# Minibinder design against a Photobacterium methyltransferase

The target is methylated-DNA--[protein]-cysteine S-methyltransferase from Photobacterium.

Target sequence: MYYDLINTELGLIYLQADDQGLKLITIASDGYQPPPCWIHHPEKLQEYTLQLKQYLSGQRQQFSLRLAPDGTAFQHQVWQAIQAIPYGETRTSQQLAAQLGNKQAHQAVALAKNVNPIPILIPCHRVICQNPRISCRFGLDLINLLRALEKGHIPPKLRPL

Starting binder: QNPFFDETEEELRELVEDFSSEFMRDEIKYLRRQLRRFGGKDEYFEAMKKALEKQLEEIEENQ

Predicted structure:
Amino acid sequence: MYYDLINTELGLIYLQADDQGLKLITIASDGYQPPPCWIHHPEKLQEYTLQLKQYLSGQRQQFSLRLAPDGTAFQHQVWQAIQAIPYGETRTSQQLAAQLGNKQAHQAVALAKNVNPIPILIPCHRVICQNPRISCRFGLDLINLLRALEKGHIPPKLRPL
Amino acid sequence: QNPFFDETEEELRELVEDFSSEFMRDEIKYLRRQLRRFGGKDEYFEAMKKALEKQLEEIEENQ
Repeated sequence: MYYDLINTELGLIYLQADDQGLKLITIASDGYQPPPCWIHHPEKLQEYTLQLKQYLSGQRQQFSLRLAPDGTAFQHQVWQAIQAIPYGETRTSQQLAAQLGNKQAHQAVALAKNVNPIPILIPCHRVICQNPRISCRFGLDLINLLRALEKGHIPPKLRPL
Repeated sequence: QNPFFDETEEELRELVEDFSSEFMRDEIKYLRRQLRRFGGKDEYFEAMKKALEKQLEEIEENQ
């Protein structure tokens, strides 16, 4: 397992990949340490960190990266539908459930969105849930910041490591 | 205590309350795998896993 990180005003963002592609993005809480068995490997993660920095700076609207998240078949269907939402647009969880052929599955769609292992690149911030307090793994502040970024507002600052 | 996500325990419970036992077991298995393989400490994955485990336990106690 290889990783790299970027430093932002949102915190340290860790990216974890193997030979299949990117597996996980996490925004570190205080005291987070990657497992000792993960290898810090900036070269293997270089294209992922580059494109993520470009997106966060407002310079990039689409990604060209190999993603390989683990998940259930249903989770993969939801995450693929989320990836199809254009930059700067939003969809409701009800709209996504209907798109997947099961309008009544909107709560299952919301759960799959919330446990998304690769936020930002799988753009769960583009999904609106019925309960506006429902967020993703990293809270409403991240969601609101990413939506504002996509509307052309001031991007978050990057920081040196 | 949770600087990154805003959901209360009650809100997480509401999100998961209408799922089948089979669906909840699959989600718990997924979350355990993520917590074990990829970094261990994700507060949201841990909170969601606990909400699903509690809901599954309550369904099984009422049957």

All structures and effects described here are predictions from a structural model, and none has been checked by experiment.

## The N-terminal loop and the middle of helix 2

Trial 1 applies F4M, F5Y and G39Y to the starting binder and is strongly disfavored by the calculation. In the parent, the binder's Phe4 rests against target Ile27, Ser29 and Phe138, while its Phe5 and Gly39, also in loops, only graze the surface. The variant cannot be placed reliably, so its contacts are unknown. Losing the Phe4 ring is one possible cause.

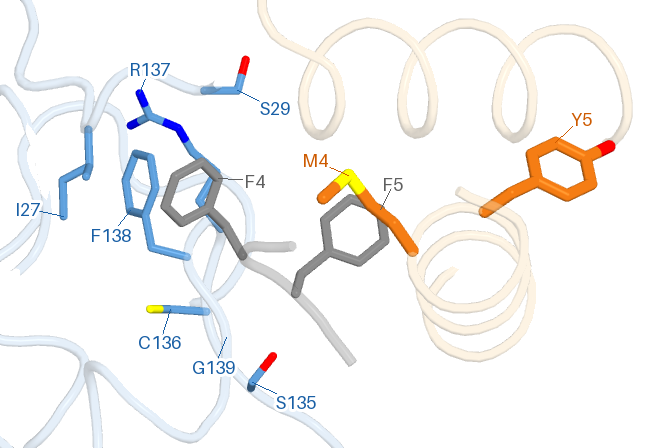
F4M and F5Y laid onto the parent's pose near target Ile27, Ser29 and Phe138, with old side chains in gray, new ones in orange and target residues in blue. Each close-up shows one of several predicted models, with close polar atoms joined by dashes; the text follows the consensus of the predictions, so the two can differ.

Trial 2 combines Y30W and F45Y, and scores above the parent. Like the tyrosine before it, the binder's Trp30 in helix 2 lies against target Gly71, Gln75, Trp79 and Val115. It gives up a hydrogen bond to the target's Val115 backbone and makes new ones to Gln75 and the Asp70 backbone. In binder helix 3, Tyr45 keeps the phenylalanine's contacts with target Val115 and Arg137, and can use its hydroxyl to take over the Val115 bond. The mutations appear complementary, and both are carried forward.

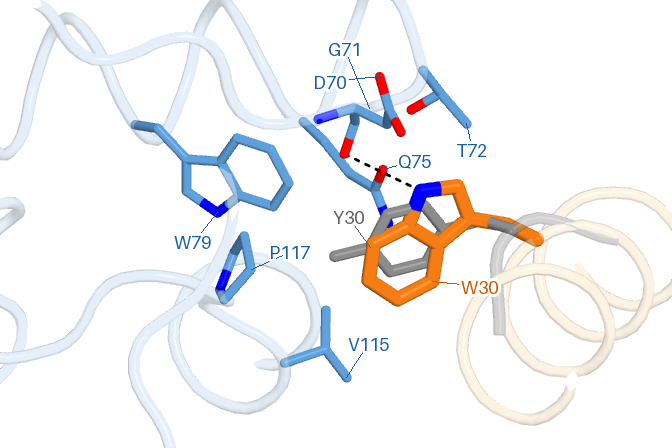
Y30W among target Asp70, Gly71, Gln75, Trp79 and Val115.

Trial 3, with F4N, D6S and Y44W, is predicted to be harmful. The binder's small, polar Asn4 still meets target Phe138 but loses Ile27, and Ser6 drops the aspartate's faint contact with target Arg133. Trp44 in binder helix 3 covers target Asn114, Cys136 and Arg137 as the tyrosine did, without its hydrogen bond to Asn114. Any of these losses could contribute.

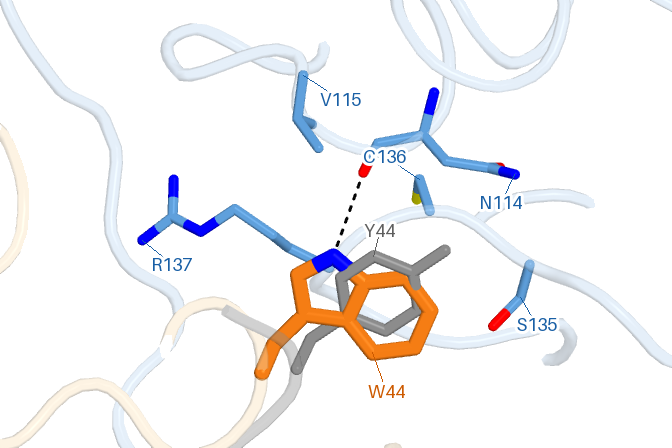
Y44W beside target Asn114, Cys136 and Arg137.

In trial 4, F5P and W30F together are predicted to be harmless, though not enough to replace the parent. The binder's Phe30 fills the same site as the tryptophan without bonding to target Asp70 or Gln75, which suggests that aromatic packing matters more here than those bonds. Pro5 leaves the surface, and the binder's neighboring Phe4 loses target Ile27 and Phe138. A new bond from binder Tyr44 to the target's Ser135 backbone may compensate.

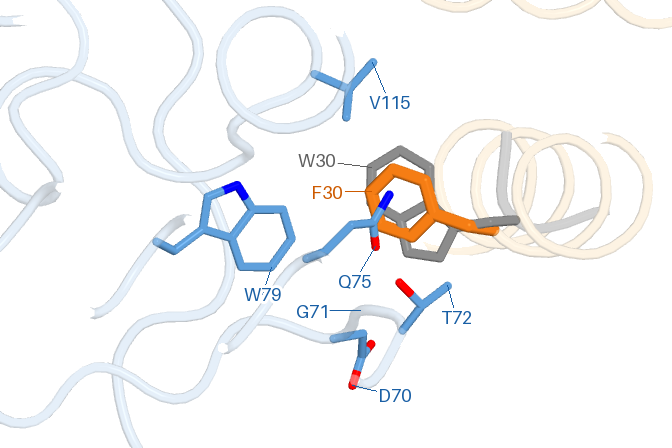
W30F among target Asp70, Gly71, Gln75, Trp79 and Val115.

Trial 5 introduces F4L, E7R and E27D, and the model finds it much less likely to bind, offering no dependable placement. The parent's Glu7 hydrogen-bonds to target Ser135, and its Glu27 to target Gln75. Arginine at binder position 7 would put positive charge near target Arg133, a plausible problem, but the removal of the Phe4 ring and the shortening of residue 27 cannot be excluded.

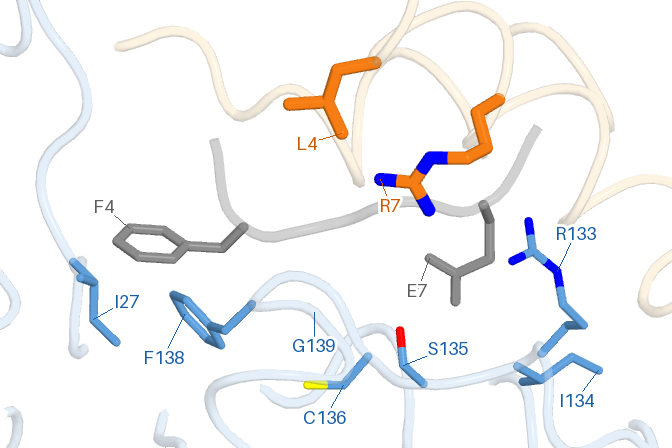
F4L and E7R laid onto the parent's pose near target Ile27, Arg133, Ser135 and Phe138.

## Helix 1 and the contacts around helix 2

Trial 6 pairs L15F with F19H and scores far below the parent. The binder settles in a different position, where Phe15 in helix 1 meets target Gln107 and Ala108 instead of Leu111. In the following loop, Phe19 had covered target Gln107, Ala108 and Leu111, but the more polar His19 reaches only Ala108. Both positions thus leave the hydrophobic Leu111, and the binder's Phe4 loses its packing too.

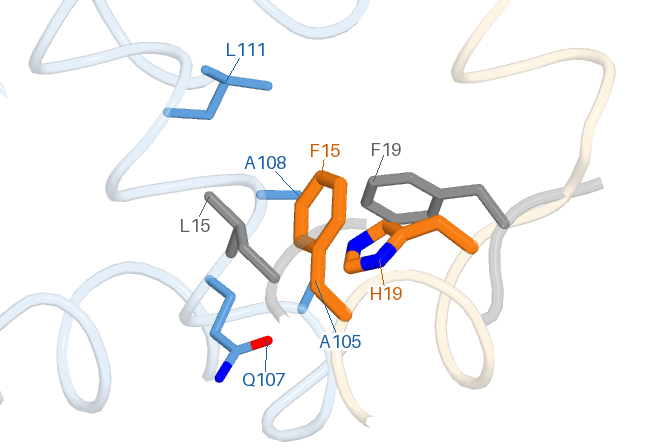
L15F and F19H near target Gln107, Ala108 and Leu111, with the old binder laid onto the new pose.

For trial 7, D18Y and Y45D are predicted to be very harmful. The binder's Asp18 only brushed target Gln107, whereas its Tyr45 lay against target Val115 and Arg137. No credible complex emerges. Aspartate could in principle pair with the arginine, but it is probably too short and polar to replace the ring, and the added bulk at binder position 18 may also interfere.

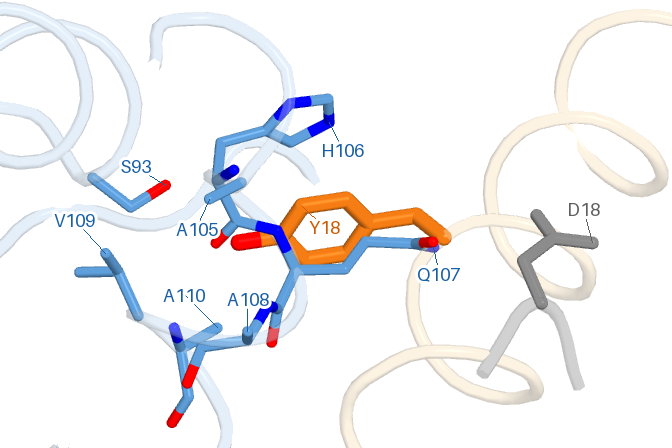
D18Y laid onto the parent's pose near target Ala105, His106, Gln107 and Ala108.

Trial 8 makes E27L and F38Y, both in helix 2, and scores level with the parent. The binder's Tyr38 keeps the ring's contacts with target Lys23, Leu24 and Trp38 and adds a hydrogen bond to Asp70. Leu27 cannot make the glutamate's bond to target Gln75 and hardly reaches Leu111. Gain and loss may cancel, and the parent is retained.

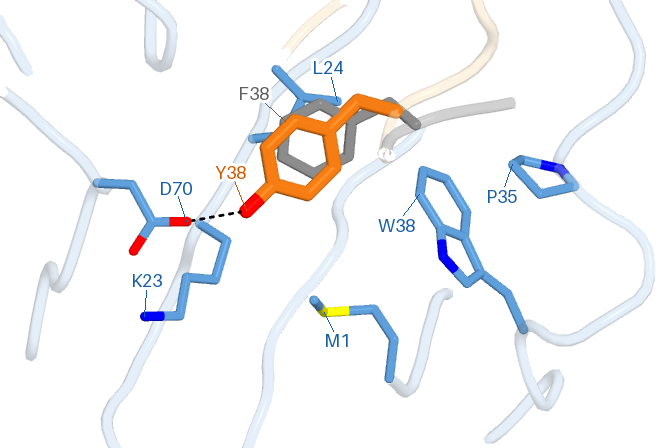
F38Y among target Lys23, Leu24, Trp38 and Asp70.

Trial 9, with L15F and K41Q, is favored by the calculation. Where the leucine touched only target Leu111, the binder's Phe15 also reaches Gln107, Ala110 and Ile134, and its backbone bonds to Gln107. Binder loop residue 41 had no lasting contact as lysine, but as glutamine it lies against target Tyr32 and bonds to the Gln33 backbone. Both mutations enter the parent. Since L15F is accommodated here, F19H becomes the likelier cause of the result in trial 6.

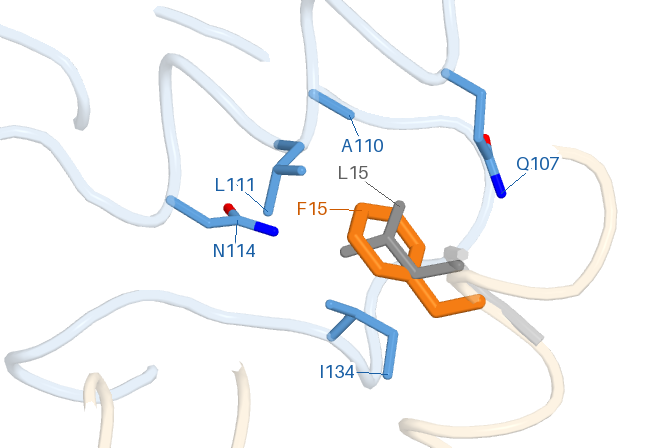
L15F among target Gln107, Ala110, Leu111 and Ile134.

Trial 10 brings F15W, Q41R and Y44I, which the calculation heavily disfavors, leaving the binder's position uncertain. Tryptophan may be too large for the space that binder Phe15 fills between target Leu111 and Ile134. Arginine may not reproduce the contacts of binder Gln41, and isoleucine lacks the flat face that Tyr44 presents to target Asn114, Cys136 and Arg137. These explanations cannot be separated.

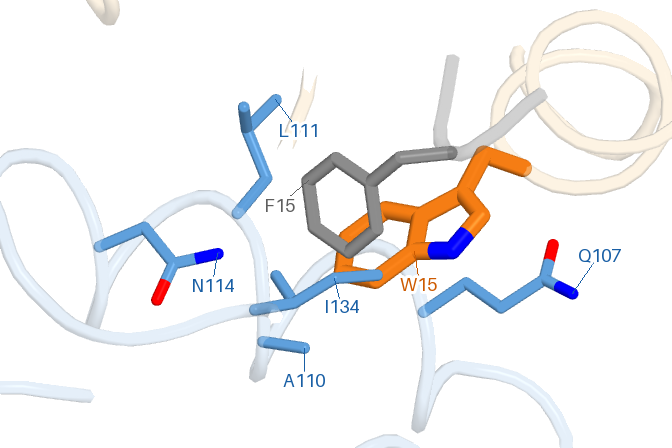
F15W near target Gln107, Ala110, Leu111 and Ile134.

With F4L, Q34Y and G39S, trial 11 is much less likely to bind, by the model. The parent's Phe4 spans target Ile27, Ala28, Ser29 and Phe138, with a backbone bond to Gly139. Leu4 keeps none of this, the binder moves, and its Glu7 lets go of target Ser135. The binder's Tyr34 only skims target Leu24, Asp70 and Pro117, and its Ser39 makes no stable contact. Loss of the loop's aromatic anchor is a reasonable, though unisolated, explanation.

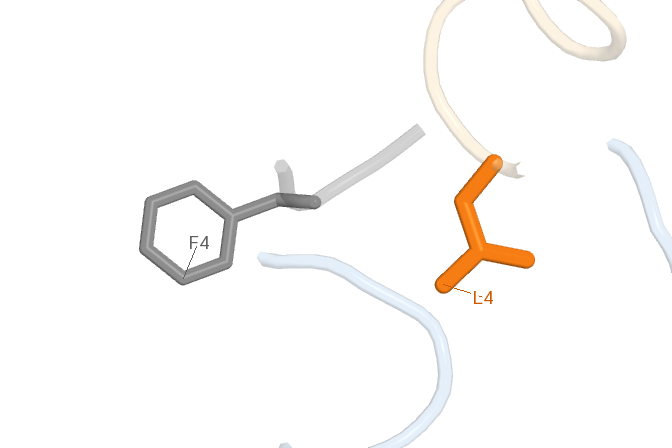
F4L with the old binder laid onto the new pose, where no target residue is close enough to be drawn.

Trial 12 changes helix 2 with E27N, K29A and F38Y, and is predicted to be helpful. The binder's Tyr38 again bonds to target Asp70 while resting on Leu24 and Trp38. Asn27 loses the bond to target Gln75 but stays against Leu111, and binder Phe23 gains target Phe74. Binder residue 29 has no lasting target contact either way, although alanine may stabilize the helix. Because F38Y brought no net gain in trial 8, it cannot be credited alone. All three are carried forward.

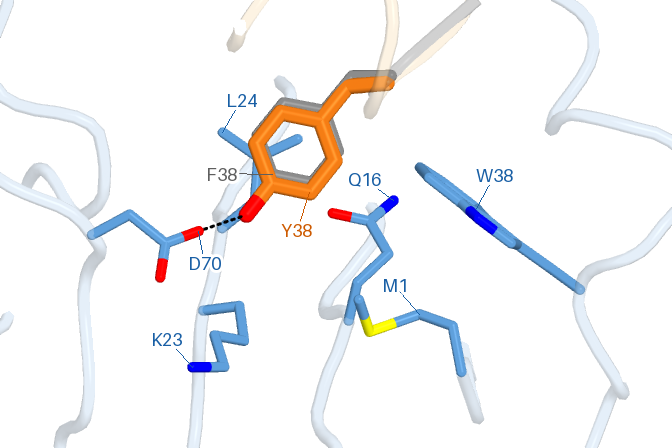
F38Y among target Lys23, Leu24, Trp38 and Asp70.

## The loops facing target Arg133 to Gly139

Trial 13, D6G with D42H, scores below the parent. In the loop before binder helix 3, Asp42 forms a salt bridge with target Arg137, which His42 reduces to a hydrogen bond. The binder's Asp6 made little contact, but glycine may loosen its loop: Phe4 loses target Phe138 and Gly139, and Glu7 loses its bond to the target's Ser135 backbone.

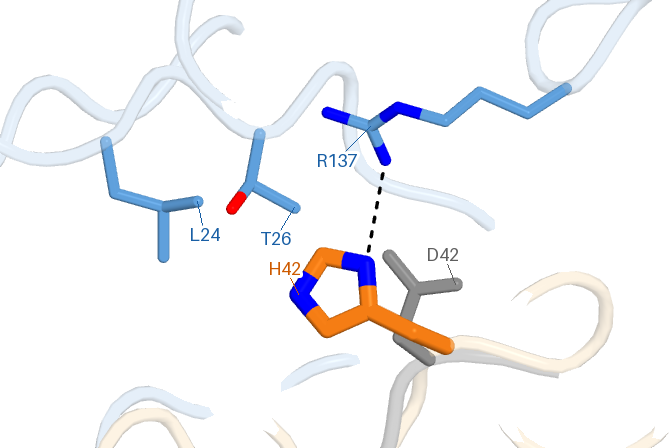
D42H near target Leu24, Thr26 and Arg137.

In trial 14, D6G, E7V and G39E are strongly disfavored by the calculation. The binder shifts, and its Val7 ends up faintly touching target Gln77 and Leu100, away from the glutamate's site at Arg133, Ile134 and Ser135. The binder's Phe4 loses its packing, and neither Gly6 nor Glu39 holds a contact. A more flexible loop would fit both D6G trials, though glutamate might also disturb the turn at binder position 39.

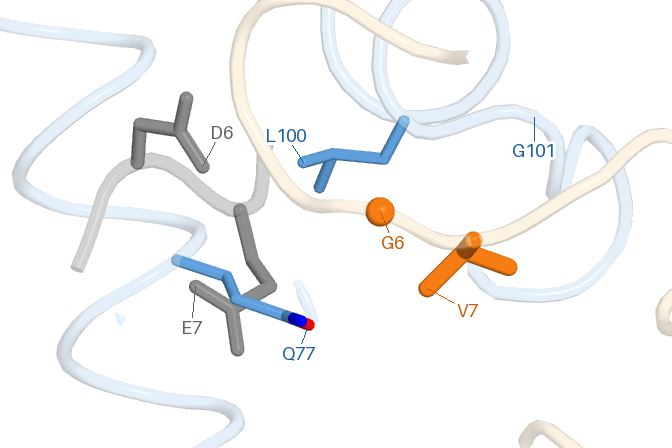
E7V and D6G near target Gln77, Leu100 and Gly101, with the old binder laid onto the new pose.

Trial 15 combines E7V, E11D and R37L and scores about the same as the parent, which stays. The binder's Val7 touches target Ile134 but has no bonds to Ser135, and Leu37 in helix 2 gives up the arginine's salt bridge with target Asp70. Asp11 in helix 1 preserves the salt bridge with target Arg133. The lost polar contacts may be worth little because they compete with water, and E7V alone seems unlikely to explain trial 14.

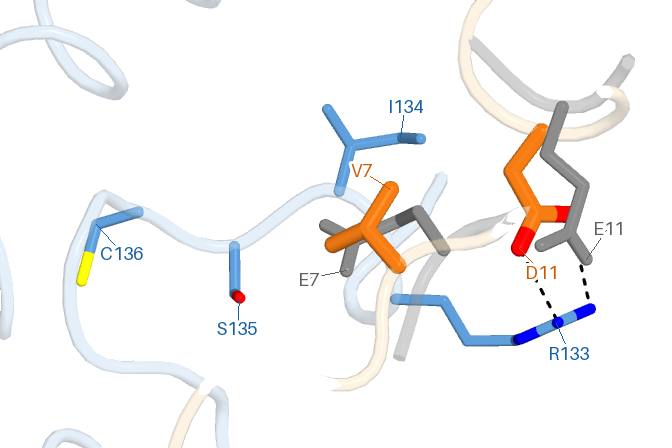
E7V and E11D beside target Arg133, Ile134, Ser135 and Cys136.

Trial 16 makes F4V, F23M and Q41Y, and the model rates it less likely to bind. The binder's Val4 keeps target Ser29 and the backbone bond to Gly139 but no longer reaches Ile27, Ala28 or Phe138. Met23 in helix 2 retains target Ala108 while losing Phe74 and Leu111, and Tyr41 abandons target Tyr32 and Gln33. New contacts between binder Asp6 and target Leu140 apparently do not make up for the thinner packing.

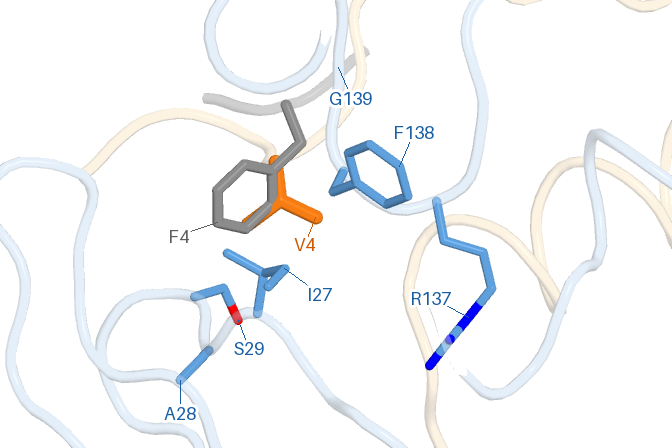
F4V near target Ile27, Ala28, Ser29, Phe138 and Gly139.

In trial 17, E7V and R37L are predicted to be harmless, and the parent is kept. Again the binder's Val7 holds only target Ile134, and its Leu37 forfeits the salt bridge with target Asp70. The match with trial 15 suggests that E11D made little difference there, so either acid can serve opposite target Arg133.

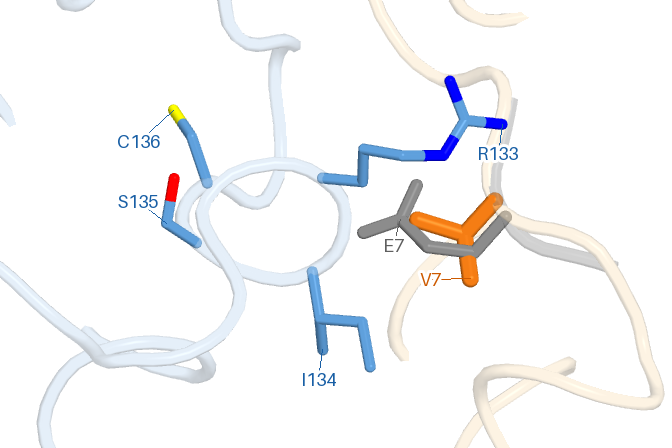
E7V beside target Arg133, Ile134, Ser135 and Cys136.

Trial 18, with P3V, E7I and F15M, is disfavored by the calculation. The binder's Met15 keeps target Ala110, Leu111 and Ile134 without the backbone bond to Gln107, and Ile7, like valine, holds only Ile134. Val3 meets target Gly139 where proline had brushed Ser29, while binder Phe4 loses target Ile27, Ser29 and its Gly139 bond. The Gln107 bond also vanished harmlessly in trials 15 and 17, so a less rigid loop or the missing ring at position 15 is a likelier cause.

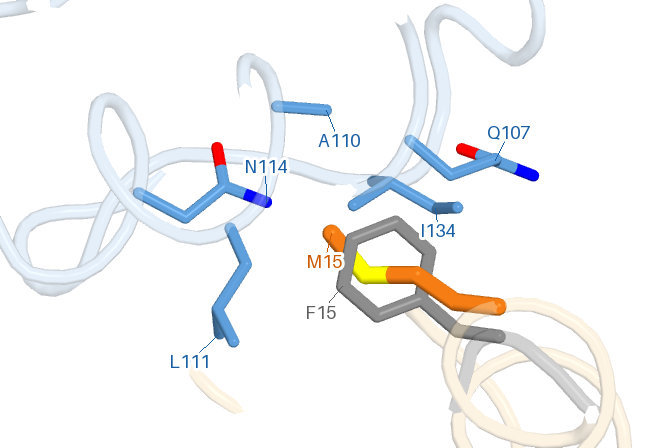
F15M among target Gln107, Ala110, Leu111 and Ile134.

## The complete interface

The best design is the one from trial 12, carrying L15F, E27N, K29A, Y30W, F38Y, K41Q and F45Y. It scores far above the starting binder, and the model is confident of its interface.

Final binder: QNPFFDETEEELREFVEDFSSEFMRDNIAWLRRQLRRYGGQDEYYEAMKKALEKQLEEIEENQ

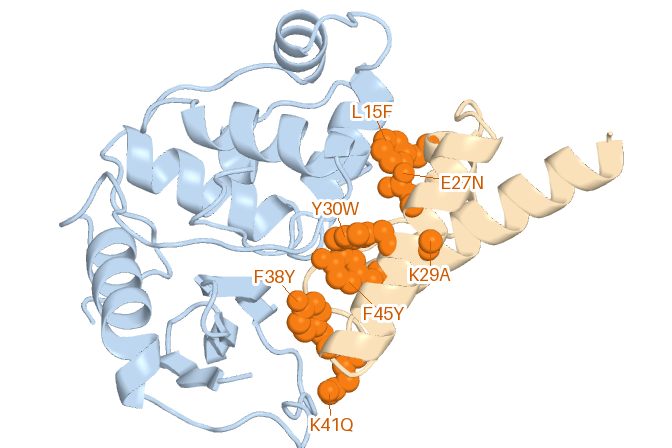
The final complex, with the target in pale blue, the binder in pale orange and side chains that differ from the start as orange spheres.

## What the target wants from a binder

The predictions favor a broad aromatic face, though the evidence comes from mutations made in groups. The binder's Phe15, Phe19 and Phe23, joined by Met48, cover the target helix around Leu111. Binder Phe4 lies against target Ile27 and Phe138, and every variant that replaces it scores lower. Binder position 30 suits a ring against target Trp79 and Val115, with tryptophan preferred in the final design and phenylalanine tolerated.

Tyrosine is favored at binder positions 38 and 45, where it both packs and hydrogen-bonds, to target Asp70 and the Val115 backbone respectively. Tyr44 is also best left in place. Among polar binder residues, the predictions support Gln41 against target Tyr32 and Gln33, an acid at position 11 for target Arg133, and Asp42 for target Arg137. The binder's Glu7 and Arg37 appear more replaceable, and position 27 does not need its bond to target Gln75.

The calculation argues against smaller or more polar replacements for the rings at binder positions 4, 19, 23 and 45. Tryptophan at 15 or 44, arginine at 7, and replacements of Pro3, Asp6 or Gly39 appear only in lower-scoring variants and are best treated with caution.